The target is an AAA ATPase, or possibly one domain of it. Its site combines a hydrophobic patch between a helix and a sheet with an exposed strand near the C-terminus, flanked by several arginines. The starting design, an 82-residue minibinder, lays its first helix on the patch and pairs its first strand with the exposed one. All structures and binding outcomes here are computed, and none is measured.

Target sequence: MAGRQTFRILIVGKSGSGKSTLAKEIIRRMEGRYRQLIVVNRKREFAEFTEKGFSVGETGDPDPVLRRYRRIHFHVTGYDPRPFLDALGQAIMRRRDVLLVVDEAHQYFERGRVPKALFEVLTGGREFGHSAIFVTQMLRGAVGGIDPGVRRQATHLVTFRLTEPGEVQALAEQFPELGEGVKKLARPDDGCPPEYGVKDLDRERAGLVRRDPRDPRRRVWVELA

Starting binder sequence: MKKEFNKLAQHIPTILFFDEDLAKEDSVGATTSVDLKSGSEFELRIIDRKGDRVVIYVVNLNTGDTAILIVEDGKVELYLLN

In silico complex, binder last:
């Protein structure tokens, strides 16, 4: 599988922004590009893409599950699942062409608390065809957020409307082209879809998915960089 | 005119990945629009799709110039039609 493009997508937005809808569209877009789908979630979002769900506390060996099933939902119920997530990373690195989807990623990738083997999927998984989608409500928080090392592994950064000064500042560290415009992005309303910014961090190209002023139910790509 | 199509091509892999209509499994015939910073406006239409290989017909709405873009695994080939 050498040479096939992989993706590490970080999607940022508040509840109801459209971030999960976009993540689902990306999963559908990637059909045929992965052999195995693994979802990690405290909720049931994305379960529609999976054939089997497993509740996970804090430990456990995911390898038997990954041997038997191709589309798996790990429903995290434990207080500190990092031992399990580390085991999951190890199991993924023994495989090829995995798409890993982590909802509420800020809960697992906090500064200084990143599961080592799961982080290795991000830093070394490209040679094995691994991709990832991380969905989060925050880049930076008082206690949590996303570890800067994890953010740097992203190939794409996607943001919906953010208005909190700390979040806007954190976003600008990697996506300065959007700037204060991130506060003005439309949220979903009246049958019209949300607006969002996209930056390809490897190529340093950026754009907005904006509503078409001629038909706000349609969106157009507007170049930022 | 090749310069503007080349600028468009730089964005195409990202657009195809994030455009709601173009991402669909049965996206042949789907369209979207692209506005470059230069003021160039393009309309894109998917005319063929086989897995991750996508063929796109492109019209520059300002000039009427047309091109074909062939996209596979993030790589874009440009073929000017006029």
């Amino acid at each position: 599988m050498a040479g096939r493009q992989t993706f590490r997508i970080l999607i940022v937005g508040k509840s109801g922004s459209g971030k999960s809808t976009l993540a689902k569209e990306i999963i559908r877009r990637m059909e045929g590009r992965y052999r195995q789908l693994i979802v990690v979630n405290r909720k049931r979002e994305f379960a529609e893409f999976t054939e089997k769900g497993f509740s996970v506390g804090e430990t456990g060996d995911p390898d038997p599950v990954l041997r038997r099933y191709r589309r798996i939902h790990f429903h995290v119920t434990g207080y500190d699942p990092r031992p399990f997530l580390d085991a999951l990373g190890q199991a993924i690195m023994r495989r090829r062409d995995v798409l890993l989807v982590v909802d509420e990623a800020h809960q697992y990738f906090e500064r200084g608390r990143v599961p080592k083997a799961l982080f290795e999927v991000l830093t070394g998984g490209r040679e094995f065809g691994h991709s990832a989608i991380f969905v989060t409500q925050m880049l930076r928080g008082a206690v949590g957020g996303i570890d800067p090392g994890v953010r740097r592994q992203a190939t794409h950064l996607v943001t919906f409307r953010l208005t909190e000064p700390g979040e806007v500042q954190a976003l600008a560290e990697q996506f300065p082209e959007l700037g204060e415009g991130v506060k003005k992005l439309a949220r979903p309303d009246d049958g019209c879809p949300p607006e969002y910014g996209v930056k390809d961090l490897d190529r340093e190209r950026a754009g907005l998915v904006r509503r078409d002023p001629r038909d706000p139910r349609r969106r157009v790509w507007v170049e930022l960089a | 005119m090749k310069k503007e199509f080349n600028k468009l091509a730089q964005h195409i892999p990202t657009i195809l990945f994030f455009d709601e209509d173009l991402a669909k499994e049965d996206s042949v015939g789907a369209t979207t629009s692209v506005d470059l910073k230069s003021g160039s406006e393009f309309e894109l239409r998917i005319i063929d799709r086989k897995g991750d290989r996508v063929v796109i017909y492109v019209v520059n709405l300002n000039t009427g110039d047309t091109a074909i873009l062939i996209v596979e695994d993030g790589k874009v080939e440009l073929y000017l039609l006029n």

Each trial mutates the binder and is compared with the incumbent, the best design so far.

## Trial 1: position 18

The mutation is phenylalanine 18 to lysine. Phe18, on the binder's first helix, nestles among the target's Ile9, Ile26, His156, Val158 and Val198, while its backbone hydrogen bonds to Tyr196.

For this mutation, predicted binding is far weaker. The complex cannot be modelled with confidence, so no new contacts can be assigned. Burying a charged amine in a largely nonpolar pocket is probably too costly, and the starting design stays.

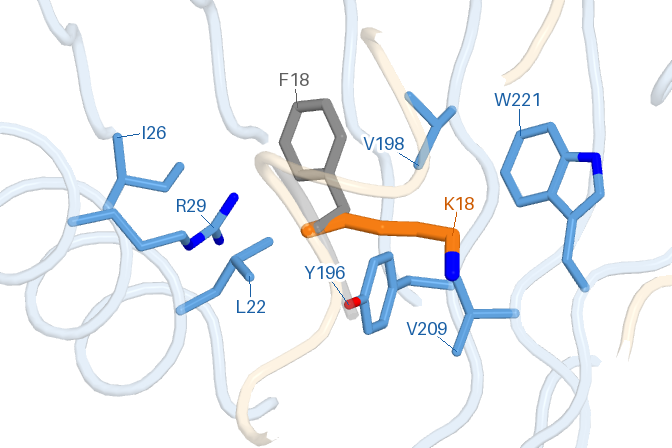
Phenylalanine 18 to lysine near the target's Ile26, Tyr196 and Val198, with the old side chain gray, the new one orange and target residues blue. Dashes in these pictures mark polar contacts in a single prediction; the description keeps to bonds found in a majority of the models.

## Trial 2: position 19

This trial changes aspartate 19 to histidine, in the loop after the first helix. Asp19 has no persistent contact with the target.

The predicted call is that it enhances binding. His19 rests against the target's Arg219, although the binder's Ser33 loses its packing on Val220. A ring probably offers the arginine a better packing surface than a short carboxylate does. This design becomes the incumbent.

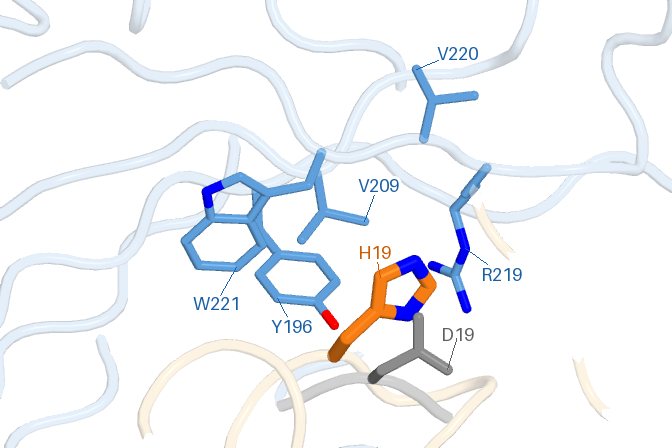
Aspartate 19 to histidine, with the target's Tyr196, Arg219 and Trp221.

## Trial 3: positions 7, 20 and 35

The mutations are lysine 7 to glutamate, glutamate 20 to proline and aspartate 35 to tyrosine. Lys7 makes no regular contact. Glu20 touches the target's Leu22, bonds through its backbone to Tyr196 and forms a salt bridge with Arg219. Asp35 touches Val222 and pairs its backbone with the target's Trp221 and Glu223.

The variant should bind about as well as the incumbent. Glu7 remains free, Pro20 only leans on the target's Arg219, and Tyr35 keeps the strand pairing while packing on Val220. Gains and losses may cancel, and nothing is carried forward.

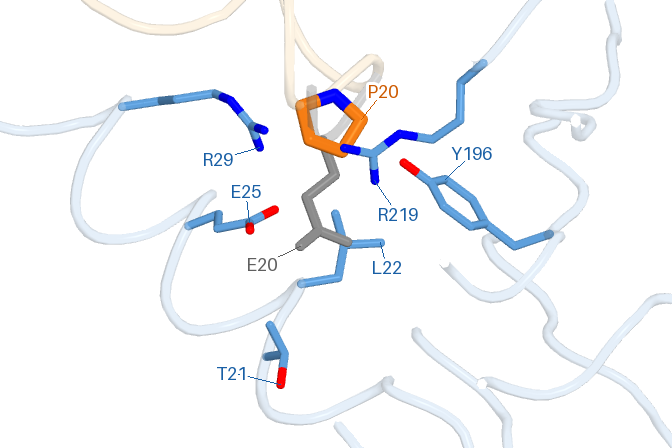
Glutamate 20 to proline, with the target's Leu22, Tyr196 and Arg219.

## Trial 4: position 52

Here the mutation is aspartate 52 to glutamate. Asp52, in a binder loop, forms a salt bridge with the target's Arg4.

Predicted binding holds steady. Glu52 makes the same bridge, suggesting that the flexible arginine accommodates either length of acid. The incumbent keeps Asp52.

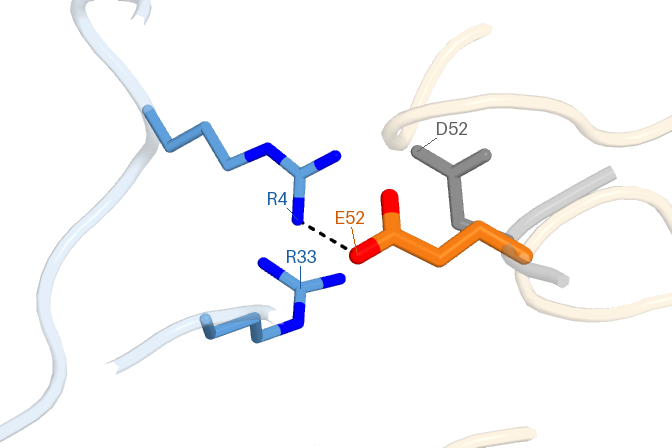
Aspartate 52 to glutamate, with the target's Arg4 and Arg33.

## Trial 5: position 36

The trial changes leucine 36 to glutamate. Leu36, on the binder's first strand, lies against the target's Glu223.

The prediction is reduced binding. Glu36 finds no lasting partner, and the binder loses hydrogen bonds from His11 to Glu223, Thr32 to Arg219 and Ser33 to Trp221. Repulsion from the target's Glu223 may loosen the strand pairing. Leu36 is retained.

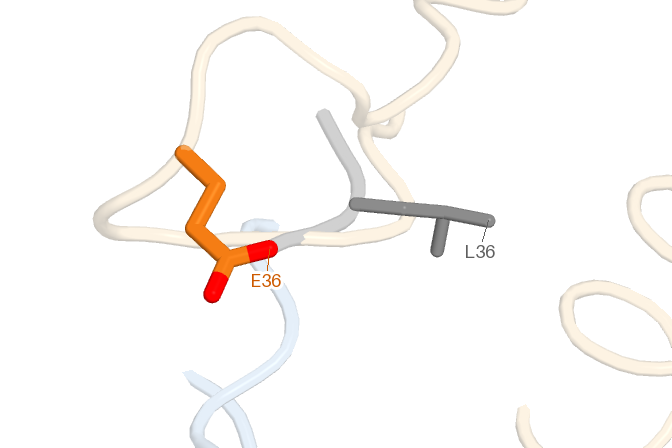
Leucine 36 to glutamate, with the old binder laid onto the new pose and no target residue near enough to draw.

## Trial 6: positions 16, 25 and 32

The mutations are leucine 16 to glycine, glutamate 25 to tryptophan and threonine 32 to tryptophan. Leu16, in the first helix, grazes the target's Arg29, and Glu25, in the loop, has no regular partner. Thr32, on the first strand, hydrogen bonds to the backbone of the target's Arg219.

This variant should bind far less tightly than the incumbent. Trp32 spreads over the target's Val209, Arg219 and Trp221, Gly16 bonds through its backbone to Arg29, and Trp25 stays free. However, the binder's Phe17 loses Arg29 and Met30, and its Glu20 loses Leu22. Glycine may weaken the helix, or Trp32 may displace it. All three mutations are dropped.

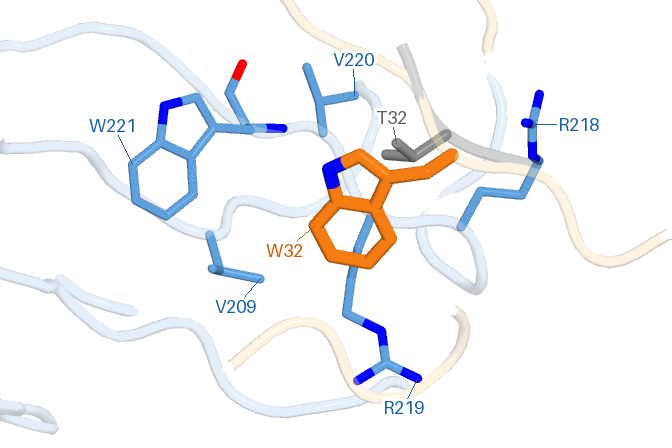
Threonine 32 to tryptophan, with the target's Val209, Arg219 and Trp221.

## Trial 7: positions 21, 23 and 25

This trial alters the binder's loop with aspartate 21 to lysine, alanine 23 to aspartate and glutamate 25 to tyrosine. Asp21 forms a salt bridge with the target's Arg219. Ala23 sits against the target's Arg29 and bonds to it through the backbone, while Glu25 is unpartnered.

For this set, computed binding is much lower. Lys21 only brushes Arg219, and neither Asp23 nor Tyr25 holds a contact. Reversing the charge beside an arginine is a plausible cause, though losing Ala23's close fit could matter too. The incumbent stands.

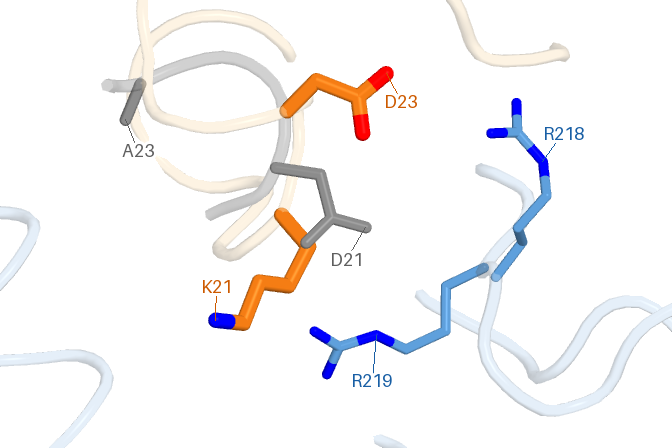
Alanine 23 to aspartate and aspartate 21 to lysine, with the target's Arg218 and Arg219 and the old binder laid onto the new pose.

## Trial 8: position 16

The mutation is leucine 16 to methionine. In the incumbent, Leu16 makes only glancing contact with the target's Arg29.

The predicted call is no real change in binding. Met16 bonds to Arg29 through its backbone, as Gly16 does in trial 6, and the binder's Asp73 gains a salt bridge with the target's Arg33. Methionine probably serves much as leucine does, since both are nonpolar and suit a helix. Leu16 stays.

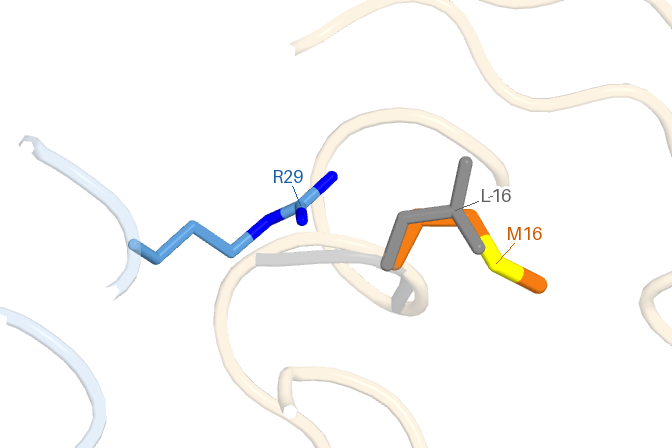
Leucine 16 to methionine, beside the target's Arg29.

## Trial 9: position 10

This trial changes glutamine 10 to aspartate. Gln10, on the first helix, rests on the target's Arg205.

The variant should bind about as tightly as the incumbent. Asp10 forms a salt bridge with Arg205, but competition from water may leave that pair worth little more than the contact it replaces. The mutation is not kept.

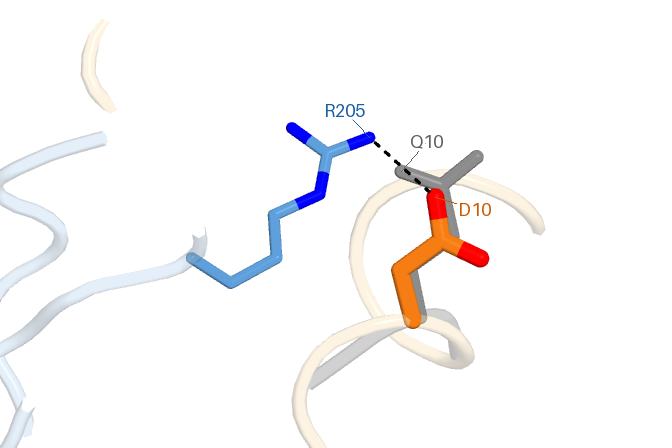
Glutamine 10 to aspartate, beside the target's Arg205.

## Trial 10: positions 33, 36 and 52

The mutations are serine 33 to alanine, leucine 36 to tryptophan and aspartate 52 to asparagine. Ser33 pairs its backbone with the target's Trp221, Leu36 touches Glu223, and Asp52 forms the salt bridge with Arg4.

For this combination, modelled binding falls sharply. The binder shifts position, with Trp36 contacting the target's Lys184, Leu208, Val222 and Leu224 and pairing its backbone with Glu223. Ala33 touches Trp221 without the backbone bond, Asn52 loses the bridge, and the binder's Glu20 leaves Leu22 and Tyr196. The large ring may gain its contacts at the expense of the overall fit, though it is not tested alone. None of these mutations is kept.

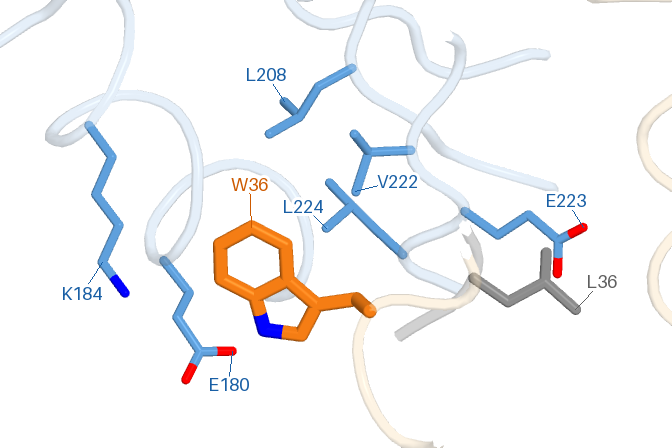
Leucine 36 to tryptophan, with the target's Lys184, Leu208, Val222 and Leu224 and the old binder laid onto the new pose.

## Trial 11: positions 17, 18 and 25

The trial combines phenylalanine 17 to valine, phenylalanine 18 to leucine and glutamate 25 to alanine. Phe17 covers the target's Phe7, Ile26, Arg29 and Met30, Phe18 fills the neighboring pocket, and Glu25 has no steady partner.

The prediction is essentially unchanged binding. Leu18 keeps all of Phe18's contacts, Val17 reaches only the target's Phe7, and Ala25 is free. The binder's His19 gains contact with Trp221 as its Thr14 loses it. Taken with trial 1, this suggests that the pocket needs a hydrophobic side chain, but not necessarily an aromatic one. The incumbent remains.

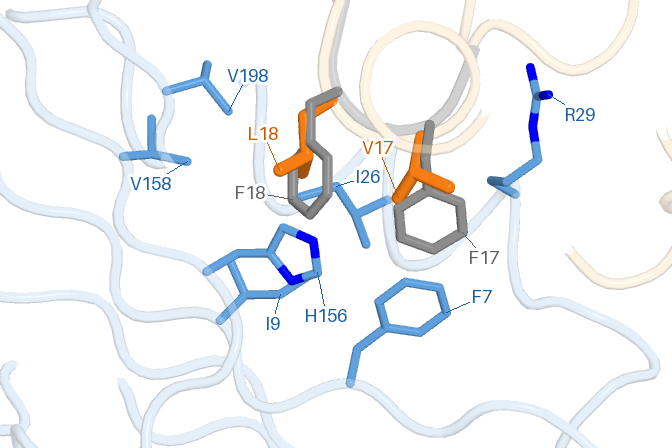
Phenylalanine 18 to leucine and phenylalanine 17 to valine, with the target's Phe7, Ile9, Ile26 and Val198.

## Trial 12: positions 19, 37 and 52

The mutations are histidine 19 to tyrosine, lysine 37 to tryptophan and aspartate 52 to tyrosine. His19 lies on the target's Arg219, Lys37 touches Glu223 and bonds to it through the backbone, and Asp52 pairs with Arg4.

The variant should bind less tightly than the incumbent. Tyr19 extends to the target's Val209 and Trp221, Trp37 adds Ala225, and Tyr52 merely skims Arg33. The extra packing may not repay the lost Arg4 bridge and the lost positive charge near Glu223. The set is discarded.

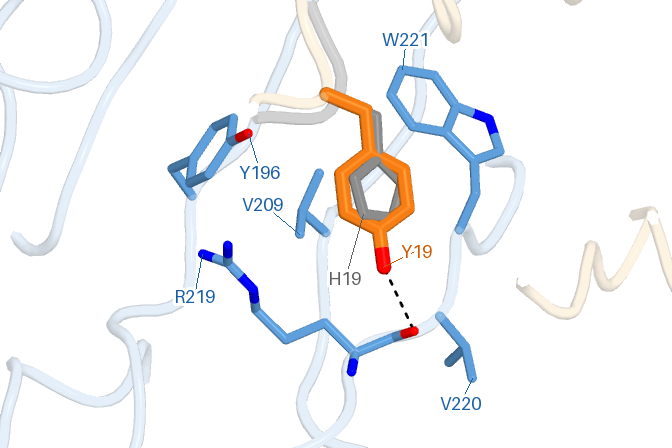
Histidine 19 to tyrosine, with the target's Val209, Arg219 and Trp221.

## Trial 13: positions 11, 35 and 62

The mutations are histidine 11 to leucine, aspartate 35 to tyrosine and asparagine 62 to glutamine. His11 touches the target's Arg205 and Glu223, hydrogen bonding to the latter. Asp35 pairs with the target strand and touches Val222, while Asn62 has no regular contact.

For this set, predicted binding is higher. Leu11 packs on the target's Glu223, Tyr35 covers both Val220 and Val222 with the pairing intact, and Gln62 stays free. The binder's His19 also reaches Trp221, and its Ser33 gains Arg218 and Val220. Tyrosine plausibly suits the valines better than an acid does, but it also appears in the neutral trial 3, so the credit belongs to the group. This design becomes the incumbent.

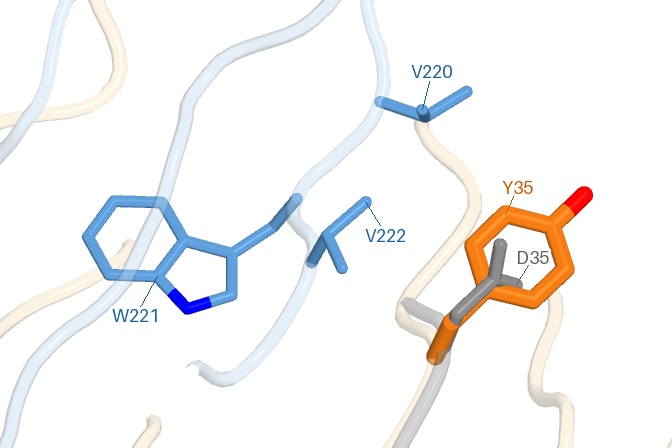
Aspartate 35 to tyrosine, with the target's Val220, Trp221 and Val222.

## Trial 14: position 49

This trial changes arginine 49 to alanine. Arg49, on the binder's second strand, sits near the target's Arg29, bringing positive charges together.

The predicted call is that it reduces binding. Ala49 makes no steady contact, and the binder's His19 loses the target's Trp221. The contacts do not clearly explain why removing an apparent repulsion hurts; Arg49 may support the binder's own structure. It stays in place.

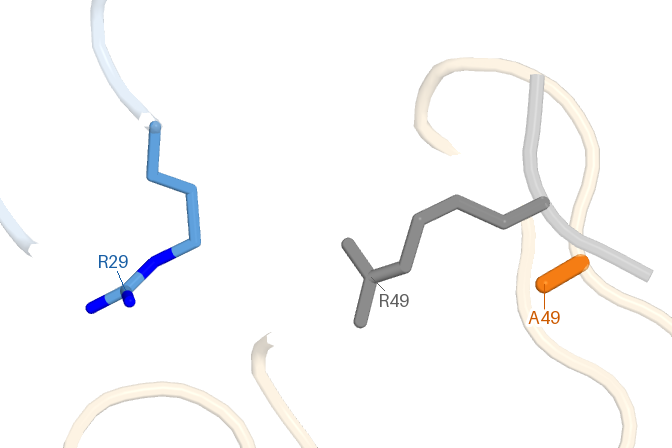
Arginine 49 to alanine, with the target's Arg29.

## Trial 15: positions 17, 32 and 49

The mutations are phenylalanine 17 to valine, threonine 32 to tyrosine and arginine 49 to asparagine. Phe17 covers the target's Phe7, Ile26, Arg29 and Met30, Thr32 bonds to the Arg219 backbone, and Arg49 lies near Arg29.

The variant should bind much less tightly than the incumbent. Val17 keeps only the target's Phe7, Tyr32 scarcely reaches Arg218, and Asn49 has no partner. The binder's Ser33 and Glu43 both lose Arg218. Val17 is tolerated in trial 11, so suspicion falls more on positions 32 and 49, where other substitutions also accompany predicted losses. The incumbent is unchanged.

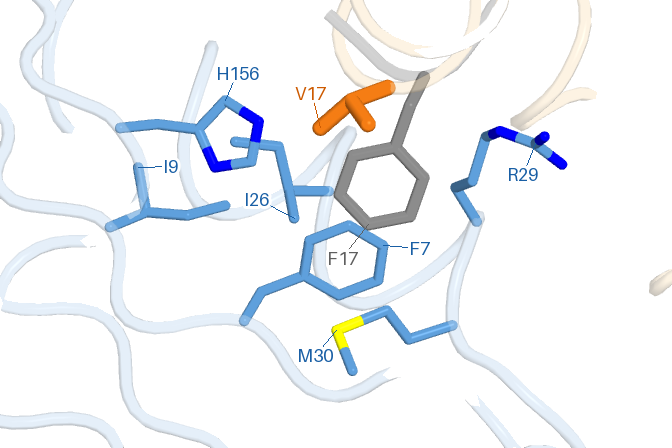
Phenylalanine 17 to valine, with the target's Phe7, Ile26, Arg29 and Met30.

## What the target wants

The best design comes from trial 13 and carries histidine 11 to leucine, aspartate 19 to histidine, aspartate 35 to tyrosine and asparagine 62 to glutamine. Its interface is modelled confidently, and it is predicted to bind far better than the start.

Final binder sequence: MKKEFNKLAQLIPTILFFHEDLAKEDSVGATTSVYLKSGSEFELRIIDRKGDRVVIYVVNLQTGDTAILIVEDGKVELYLLN

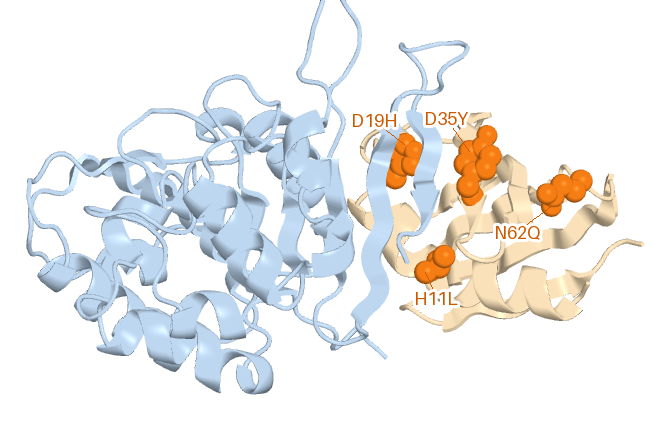
The final complex, with the target pale blue, the binder pale orange and side chains that differ from the start as orange spheres.

The predictions favor a hydrophobic anchor at binder position 18, phenylalanine or leucine, in the pocket around the target's Ile9, Ile26 and Val198. Position 17 extends that patch and tolerates valine in one combination. In the loop, they favor histidine at 19 against the target's Arg219, and the best design keeps Glu20 and Asp21 as that arginine's acidic partners.

The other main attachment is the backbone pairing of binder positions 33 and 35 with the target's Trp221 and Glu223, with the binder's Thr14, Ile15 and Val34 gathered around the tryptophan. Leu11 and Tyr35 are favored as part of a set with Gln62. Either acid serves at position 52, while positions 10 and 16 accept the modest changes tried.

The predictions argue against lysine at 18, glutamate at 36 and trimming Arg49 to alanine. With less certainty, because the mutations come in groups, they also disfavor a positive charge at 21, bulky aromatics at 32 or 36, and losing the acid at 52. Extra contacts from a large side chain appear to be a poor trade when they disturb the helix, loop or strand pairing.